# Mutating a minibinder against a Streptomyces amine oxidase

Target, amine oxidase from Streptomyces: MGTTGLVTEVTWVDVREELPQDGLPVAAAITGRYPADGAESGTASGEEFWLVRPMYFTTRHFGEDGSEHRDCFVDSDGIIRRPYDPADDDTVTHWAYLPTLPGRTTHLALGEEVQPALRNAWNARPAT

Starting binder: SLIKEVRKILKKIAKEVSKEIAKEFGVSEVEAFIRMYLEEDKDGNEYLILEIPFLFPKGGDIYILKLKKVIPLNN

Predicted starting complex, target first:
Amino acid sequence: MGTTGLVTEVTWVDVREELPQDGLPVAAAITGRYPADGAESGTASGEEFWLVRPMYFTTRHFGEDGSEHRDCFVDSDGIIRRPYDPADDDTVTHWAYLPTLPGRTTHLALGEEVQPALRNAWNARPAT
Amino acid sequence: SLIKEVRKILKKIAKEVSKEIAKEFGVSEVEAFIRMYLEEDKDGNEYLILEIPFLFPKGGDIYILKLKKVIPLNN
């Protein structure tokens, strides 16, 4: 034992092999390329990037402009990314269950268990 | 558009509910996602499905709390 760090095993799943369960927040691996110096947008040859962030996977979703999307990842800012889409500058290539610290767990509460919080927020809204 | 207007309302709800969750669980950050879609049942009735999953860590655990509202579109 030569380290003081905590270790959590993460299994990355290729989106081409398997997509997450509908309605599941996951760790999404996003990759793409920056445009090269002097290159026009969309002509990828620059430095490759890699990013991991939480995203919500959904089989159906209306974007902010009313566009309909299927089998996509949505972040908390509402950015929509598709699995392995060669037309996109960046794309989700892999996903993983969100890691916990070792020995910890994930809690999922659906529907009525969060209704009191929603009810409080509704009661605090201005009348429309 | 209707979708844009509903999404604006959902963002407001998500922000307010995130504050309540943060207070109740004693955490500083709650991430919220917004999902909207139409669904049709076997009888042809249409529903607007609104979902707001909330995500936050606490004590090394992960919490996923999901609010769902089903709005019938038939009058």

All structures and effects described here came from computation, and none was measured in an experiment.

## 1. Tyr37, Glu39, Leu65 and Lys66

The first candidate changed the binder's Tyr37 to Leu, Glu39 to Asp, Leu65 to Phe and Lys66 to Glu. Tyr37 had rested on target Arg60, which Glu39 grazed. In the third strand, Leu65 had touched target Ala109 and Val114, and Lys66 target Gly23, Ala109 and Leu110.

The set was predicted to weaken binding greatly, so the starting design remained the running best. No reliable binding arrangement emerged, leaving the cause unresolved.

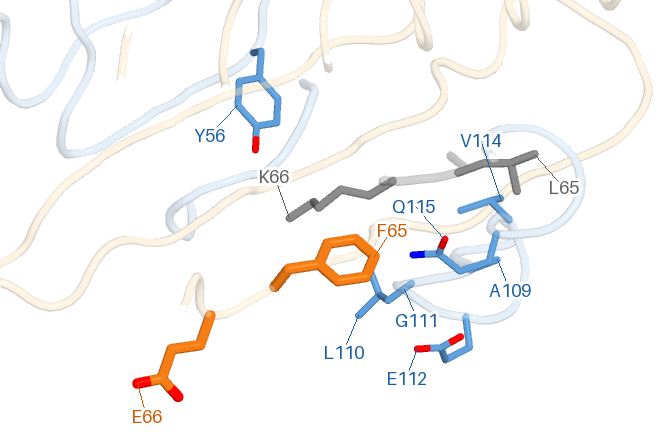
Lys66 to Glu and Leu65 to Phe, overlaid on the earlier pose near target Ala109, Leu110 and Val114, with old side chains gray, new ones orange and target residues blue. These views use one predicted model apiece and draw its polar contacts as dashes; the text follows the consensus of the predictions, so the two can differ.

## 2. Arg7

In the binder's helix, Arg7 had leaned against target Glu64. Mutating Arg7 to Tyr was predicted to strengthen binding, and this candidate became the running best.

The tyrosine hydrogen-bonded to target His61 and the backbone of Phe62, while lying against Gly63 and Glu64. These added polar contacts probably anchored the helix more securely.

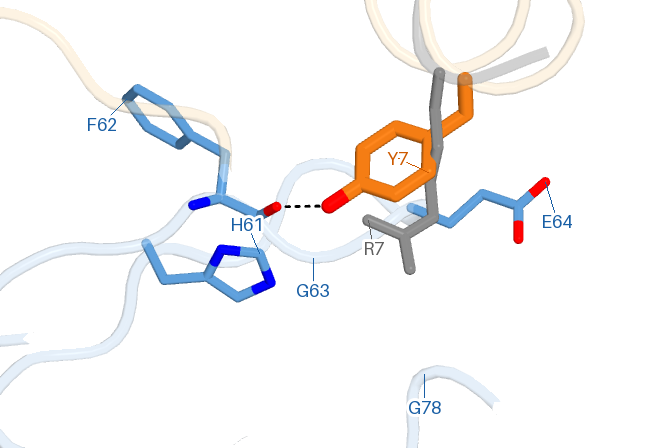
Arg7 to Tyr beside target His61, Phe62, Gly63 and Glu64.

## 3. Arg35, Met36, Pro57 and Lys66

This candidate combined Arg35 to Lys, Met36 to Ile, Pro57 to Tyr and Lys66 to Val. Arg35 had formed a salt bridge with target Asp22 and touched Tyr56 and Thr58. Met36 had met target His61 and Phe62, Pro57 had no steady partner, and Lys66 had contacts including target Gly23, Tyr56 and Leu110.

Together the mutations were expected to enhance affinity, and all four were carried forward. Lys35 kept the salt bridge, Ile36 stayed on target Phe62, and Tyr57 brushed target Leu98. Val66 retained backbone bonds to target Ala109 and Gly111. Isoleucine and valine favor strands and may have steadied the pairing, although no mutation could be credited individually.

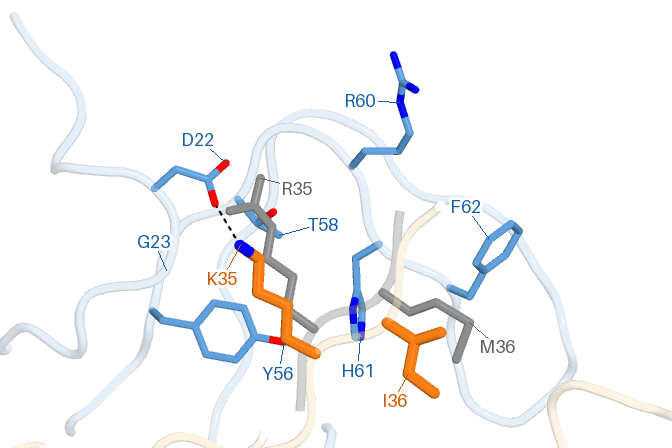
Arg35 to Lys and Met36 to Ile near target Asp22, Tyr56, Thr58 and Phe62.

## 4. Lys35, Asp61, Ile64 and Leu67

The mutations were Lys35 to Gln, Asp61 to Arg, Ile64 to Val and Leu67 to Phe. Lys35 had paired with target Asp22, Asp61 had engaged target Arg104, Thr105 and His107, and Ile64 had touched target Pro25 and Leu108. Leu67 had no lasting contact.

A large reduction in affinity was expected, and the candidate was discarded. Gln35 lost the salt bridge, Val64 lost target Pro25, and Arg61 placed a positive charge beside target Arg104. The poorer charge match plausibly outweighed Phe67's new packing on target Leu118 and Trp122.

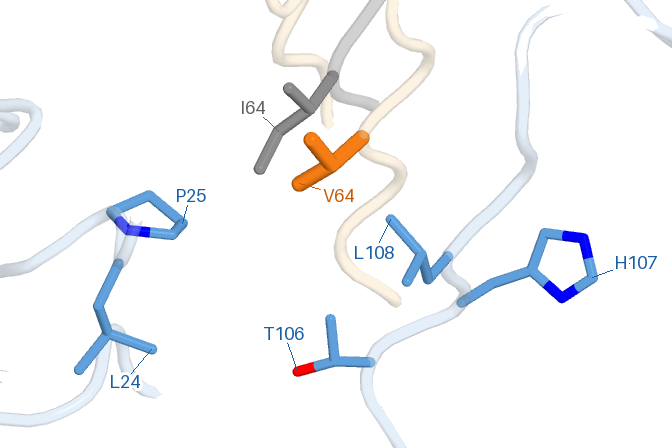
Ile64 to Val near target Pro25, His107 and Leu108.

## 5. Ile3, Phe33, Lys35 and Val70

Here the binder carried Ile3 to Tyr, Phe33 to Thr, Lys35 to Tyr and Val70 to Asn. Ile3 had touched target Phe62 and Gly66, while Phe33, in a loop, had nestled among target Pro25, Pro54, Tyr56, Asp75 and Ser76. Lys35 had bridged to target Asp22, and Val70 had no stable partner.

The combination was predicted to weaken binding and was dropped. Tyr3 kept its contacts, but Thr33 reached neither target proline and Tyr35 moved to target His61. Lost packing and the lost salt bridge were both plausible causes.

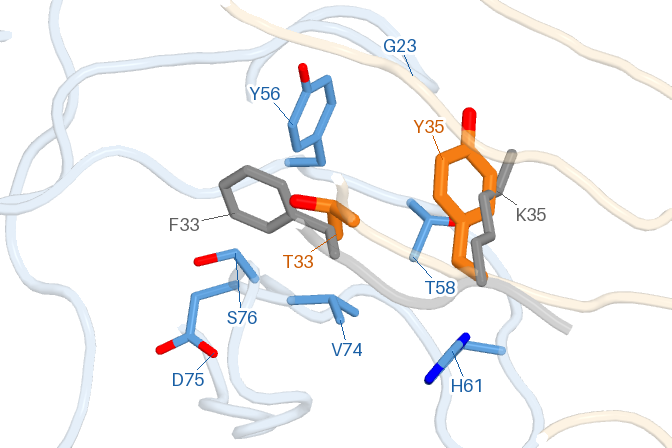
Phe33 to Thr and Lys35 to Tyr near target Tyr56, His61, Asp75 and Ser76.

## 6. Tyr7, Lys35 and Val66

Three starting residues returned through Tyr7 to Arg, Lys35 to Arg and Val66 to Lys. Tyr7 had bonded to target His61 and Phe62, Lys35 had paired with target Asp22, and Val66 had lain against target Leu110.

Binding was predicted to weaken sharply, and the running best stood. Arg35 and Lys66 gained hydrogen bonds, but Arg7 lacked those of the tyrosine, and binder Lys11 lost its salt bridge to target Glu64. A looser helix probably contributed, consistent with candidate 2.

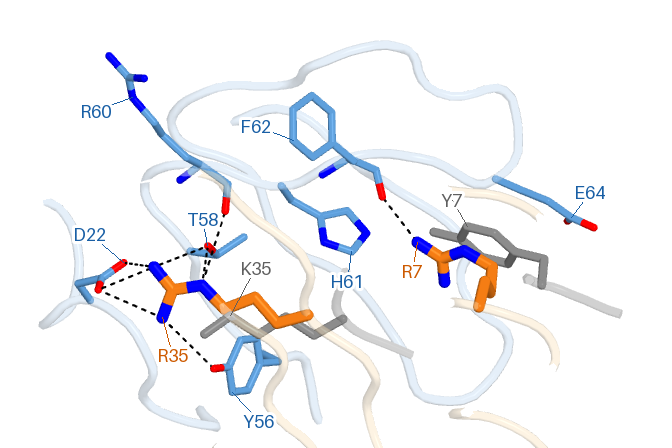
Lys35 to Arg and Tyr7 to Arg near target Asp22, Thr58, Phe62 and Glu64.

## 7. Glu31, Ile36 and Leu67

This candidate changed Glu31 to Ala, Ile36 to Glu and Leu67 to Pro. Glu31 had hydrogen-bonded to target Ser76, Ile36 had rested on target Phe62, and Leu67 had no regular contact.

These mutations were expected to reduce affinity greatly and were not kept. Ala31 lost its partner, Glu36 retained only backbone pairing, and binder Tyr7 lost its hydrogen bonds. Pro67 touched target Val114 and Trp122, but proline lacks a backbone hydrogen-bond donor and may have disturbed the binder's strand.

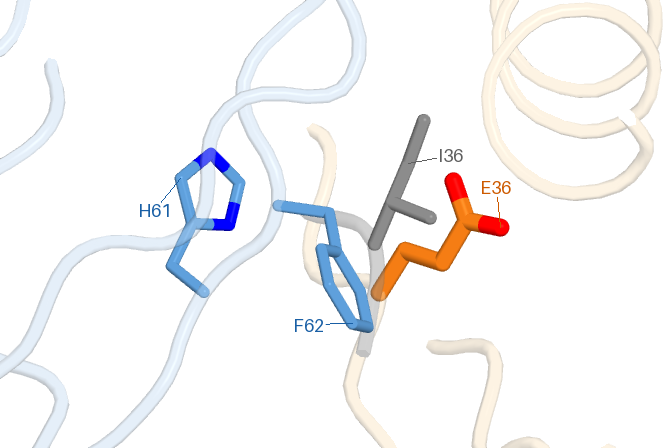
Ile36 to Glu beside target His61 and Phe62.

## 8. Lys23, Glu24 and Ile62

Lys23 to Glu and Glu24 to Ala altered helix residues with no steady hold on the target. They came with Ile62 to Val, at a strand position that had packed against target Leu98, Pro99, Thr100 and Thr106.

The candidate was predicted to strengthen binding and became the running best. Glu23 and Ala24 both met target Trp122, the backbone of Glu23 bonded to target Arg125, and binder Phe25 reached target Ala121. Val62 gave up only target Pro99. The new helix contacts offered a likely explanation, though the mutations were not tested separately.

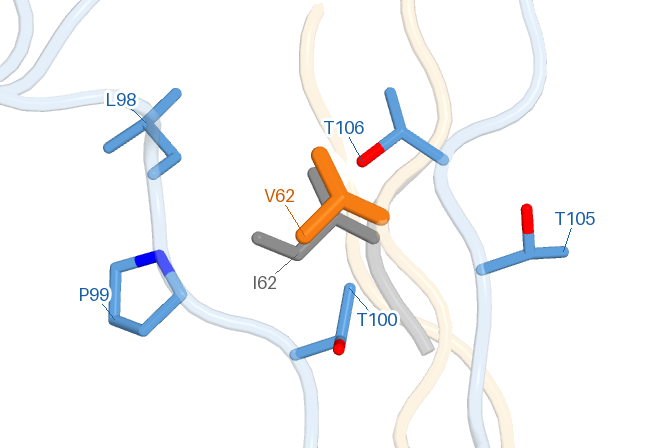
Ile62 to Val near target Leu98, Pro99, Thr100 and Thr106.

## 9. Tyr7

The binder's Tyr7, which had contacted the target from His61 through Glu64, was mutated to Gln. Predicted affinity was essentially unchanged, and tyrosine stayed.

Gln7 preserved the hydrogen bond to the backbone of target Phe62 and the packing on Glu64. Arginine had lacked that bond, suggesting that it mattered more than the aromatic ring.

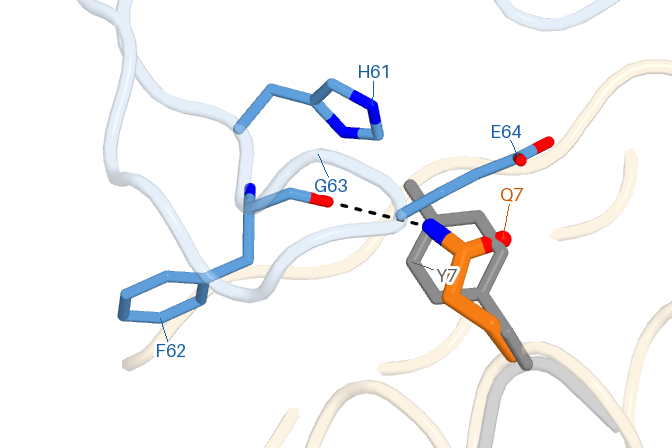
Tyr7 to Gln beside target His61, Phe62 and Glu64.

## 10. Ile3, Tyr7, Leu55 and Leu65

The mutations were Ile3 to Met, Tyr7 to His, Leu55 to Val and Leu65 to Glu. Ile3 and Tyr7 had flanked target Phe62. Leu55 had touched target Pro54 and Leu98, and Leu65 target Ala109.

Reduced affinity was expected, so the set was abandoned. Met3 kept its partners, and His7 still bonded to the backbone of target Phe62. However, Val55 shifted to target Pro25, Glu65 brought charge against target Leu118, and binder Glu23 lost its contacts. Poorer nonpolar packing may have been responsible.

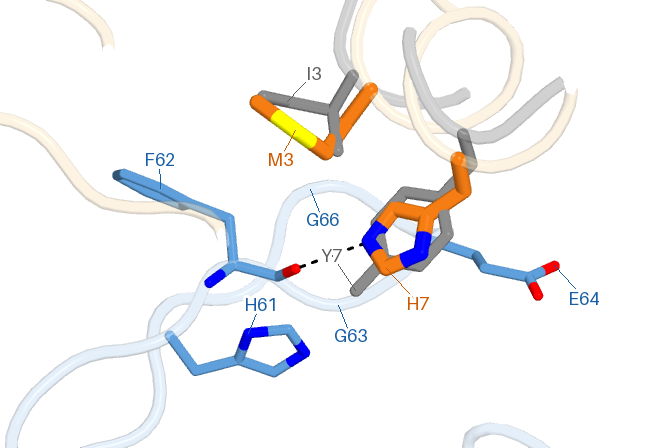
Tyr7 to His and Ile3 to Met near target Phe62, Glu64 and Gly66.

## 11. Phe33

Phe33 to Tyr added a hydroxyl to the binder ring lodged among target Pro25, Pro54, Tyr56, Asp75 and Ser76. This was predicted to weaken binding, and phenylalanine was retained.

Tyr33 touched target Met55 but lost both prolines and gained no hydrogen bond. The site apparently could not accommodate the hydroxyl without displacing the ring.

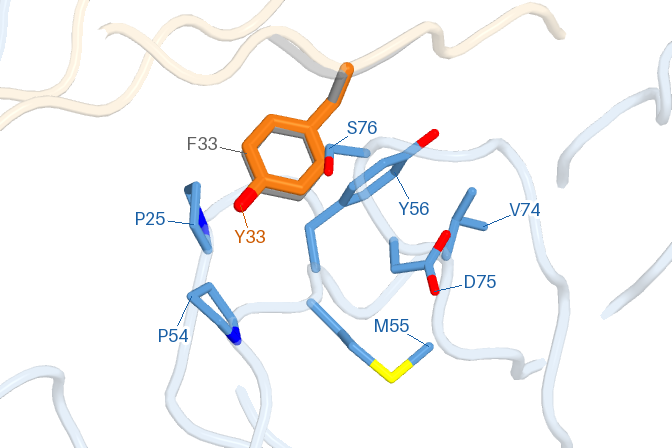
Phe33 to Tyr among target Pro25, Pro54, Met55 and Tyr56.

## 12. Lys35, Leu38 and Asp61

This candidate combined Lys35 to Tyr, Leu38 to Trp and Asp61 to Thr. Lys35 and Asp61 had formed salt bridges with target Asp22 and Arg104, respectively. Leu38 had touched target Phe62 and bonded through its backbone to target Arg60.

The predicted result was much weaker binding, and the running best was unchanged. Tyr35 hydrogen-bonded to target Asp22 and Thr58, but both salt bridges vanished, as did the bond to Arg60. Neutral contacts seemingly could not compensate, although the bulky Trp38 may also have contributed.

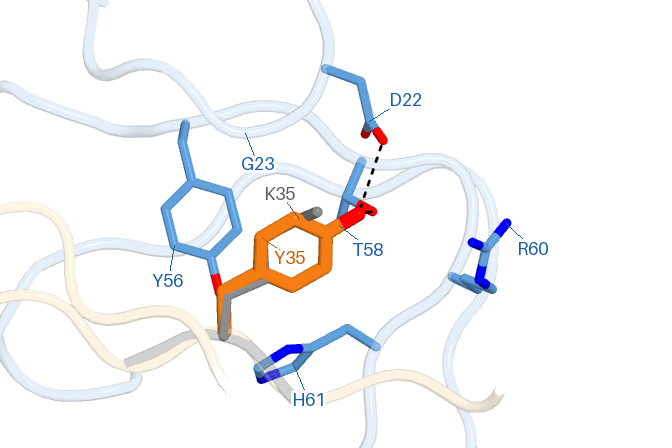
Lys35 to Tyr near target Asp22, Tyr56 and Thr58.

## 13. Phe33

Phe33 to Ser removed the binder ring that had reached target Pro25 and Pro54. The mutation was expected to reduce affinity and was set aside.

Ser33 touched target Tyr56 and bonded to the backbone of Ser76, but missed both prolines. As with tyrosine, losing this nonpolar packing was the likely cost.

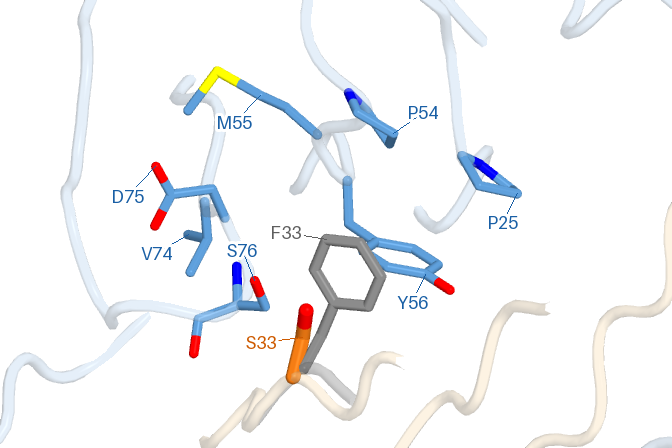
Phe33 to Ser near target Pro25, Pro54, Tyr56 and Ser76.

## 14. Glu23, Val62, Tyr63 and Val66

The binder received Glu23 to Tyr, Val62 to Tyr, Tyr63 to Ala and Val66 to Phe. Glu23 had contacted target Trp122 and Arg125, and Tyr63 target His107. Val62 had paired through its backbone with target Thr105 and His107, and Val66 with target Ala109 and Gly111.

Affinity was expected to fall steeply, and none of the mutations was kept. Tyr62 lost its backbone pairing, Phe66 paired with target Glu112 and Val114 instead, Ala63 made only glancing contact, and Tyr23 lost target Arg125. The larger rings may have pushed the strand out of alignment.

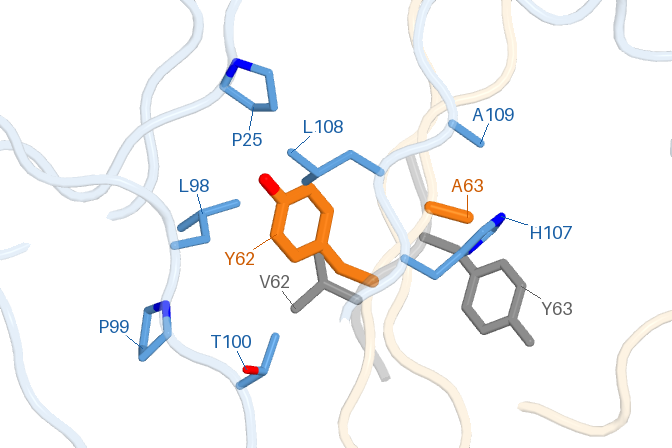
Val62 to Tyr and Tyr63 to Ala near target Leu98, Thr100 and His107.

## 15. Ala24

The binder's Ala24 had touched target Trp122. Mutating Ala24 to Val was predicted to leave binding about the same, so alanine remained.

Val24 additionally reached target Leu118 and Ala121. Valine's lower preference for helices may have offset the extra packing.

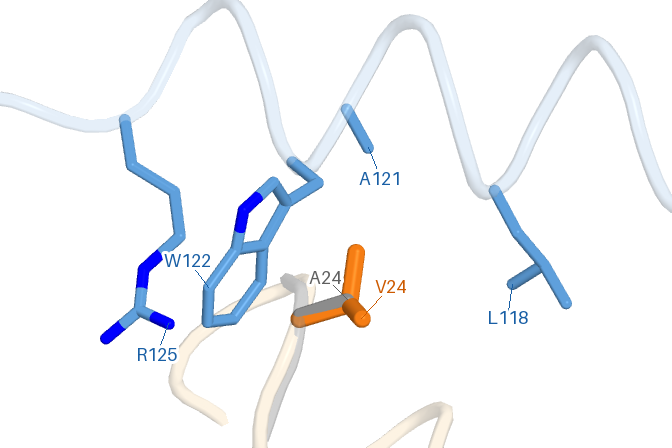
Ala24 to Val against target Leu118, Ala121 and Trp122.

## 16. Glu31, Phe33, Ile36 and Ile64

The mutations were Glu31 to Gln, Phe33 to Met, Ile36 to Val and Ile64 to Val. Glu31 had bonded to target Ser76, and Phe33 had filled the site beside target Pro25 and Pro54. Ile36 had touched target Phe62, and Ile64 target Pro25 and Leu108.

This candidate was predicted to weaken binding and was not pursued. Both valines preserved their contacts, whereas Gln31 lost its hydrogen bond and Met33 lost target Pro25 and Ser76. The loop mutations were therefore the likelier cause.

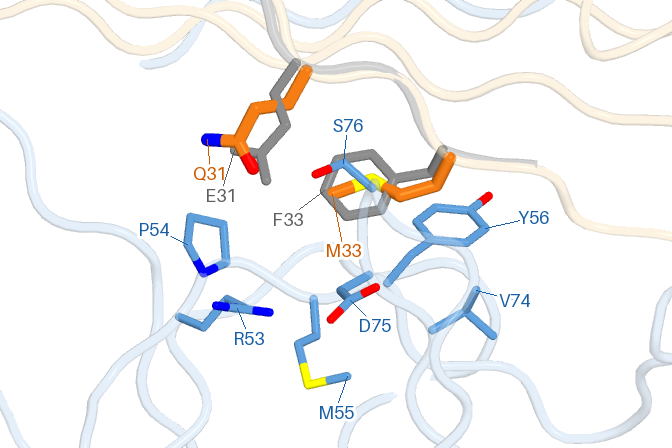
Phe33 to Met and Glu31 to Gln near target Pro54, Tyr56 and Ser76.

## 17. Ile36

Ile36 to Asn made a binder side chain polar where it had lain against target Phe62. No appreciable change in affinity was expected, and isoleucine stayed.

Asn36 kept the packing and backbone pairing, and added a hydrogen bond to the backbone of target Phe62. Hydrophobicity here appeared dispensable.

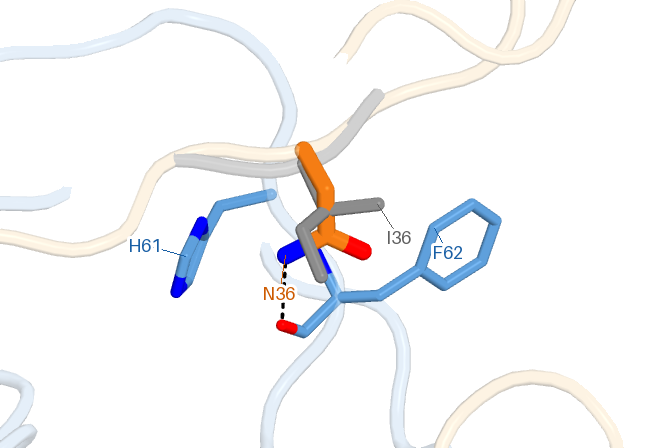
Ile36 to Asn beside target His61 and Phe62.

## 18. Ile36

Ile36 to Val shortened the same binder side chain beside target Phe62. Binding was predicted to be comparable, and the running best stood.

Valine reproduced both packing and backbone pairing, suggesting that isoleucine's extra carbon contributed little.

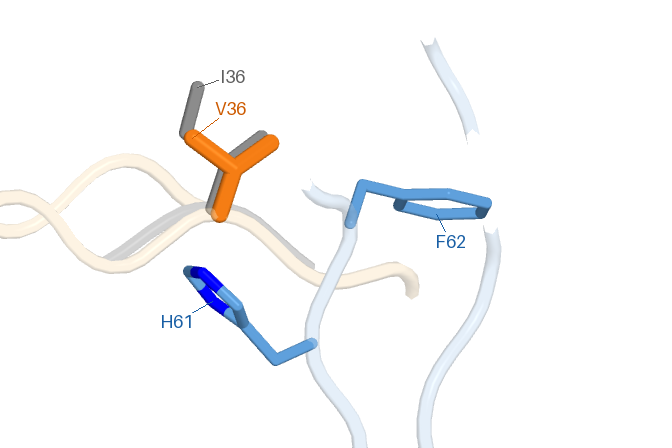
Ile36 to Val beside target His61 and Phe62.

## 19. Phe25

In the binder's helix, Phe25 had rested on target Ala121. Phe25 to Leu was expected to reduce affinity and was not adopted.

Leu25 still touched target Ala121, but binder Glu23 lost its packing on target Trp122. The larger ring may have helped position this end of the helix.

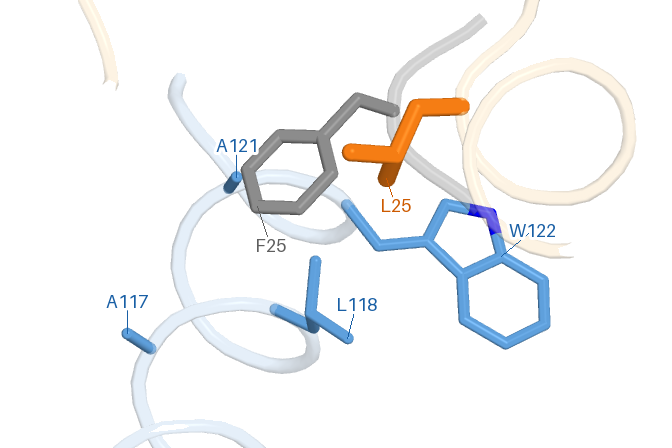
Phe25 to Leu near target Ala121 and Trp122.

## What the predictions favored

The overall best was candidate 8, which had a confidently modelled interface and was predicted to bind far more strongly than the starting design. It carried Arg7 to Tyr, Lys23 to Glu, Glu24 to Ala, Arg35 to Lys, Met36 to Ile, Pro57 to Tyr, Ile62 to Val and Lys66 to Val.

Final binder: SLIKEVYKILKKIAKEVSKEIAEAFGVSEVEAFIKIYLEEDKDGNEYLILEIPFLFYKGGDVYILVLKKVIPLNN

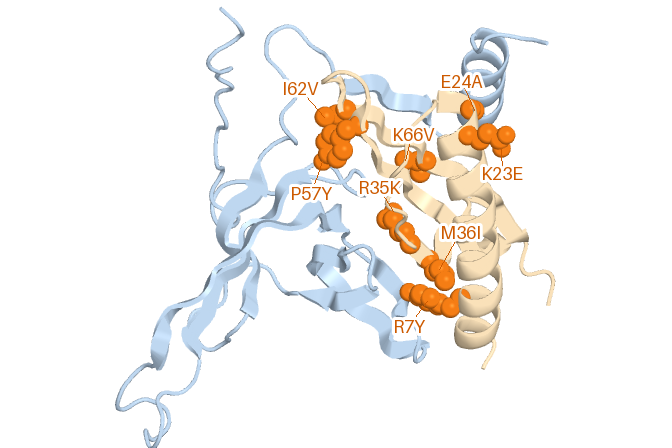
The final complex, with the target pale blue, the binder pale orange and side chains that differ from the start as orange spheres.

The predictions favored a binder whose backbone paired with the target in two places: binder positions 62, 64 and 66 along target Thr105 to Gly111, and binder position 36 against target Phe62. Compact, branched side chains suited the first stretch, while position 36 tolerated isoleucine, valine or asparagine.

Single mutations gave the clearest guidance. Binder position 33 preferred phenylalanine, reaching target Pro25 and Pro54, over tyrosine or serine. Position 7 favored a side chain that hydrogen-bonded to the backbone of target Phe62, as tyrosine and glutamine did. Near target Ala121 and Trp122, position 25 preferred phenylalanine to leucine, and position 24 accepted alanine or valine.

Combined mutations suggested, less certainly, keeping a positive charge at binder position 35 for target Asp22, a negative charge at 61 for target Arg104, and glutamate at 31 for target Ser76. They also argued against large rings at binder positions 62 and 66, charge at 65 and proline at 67.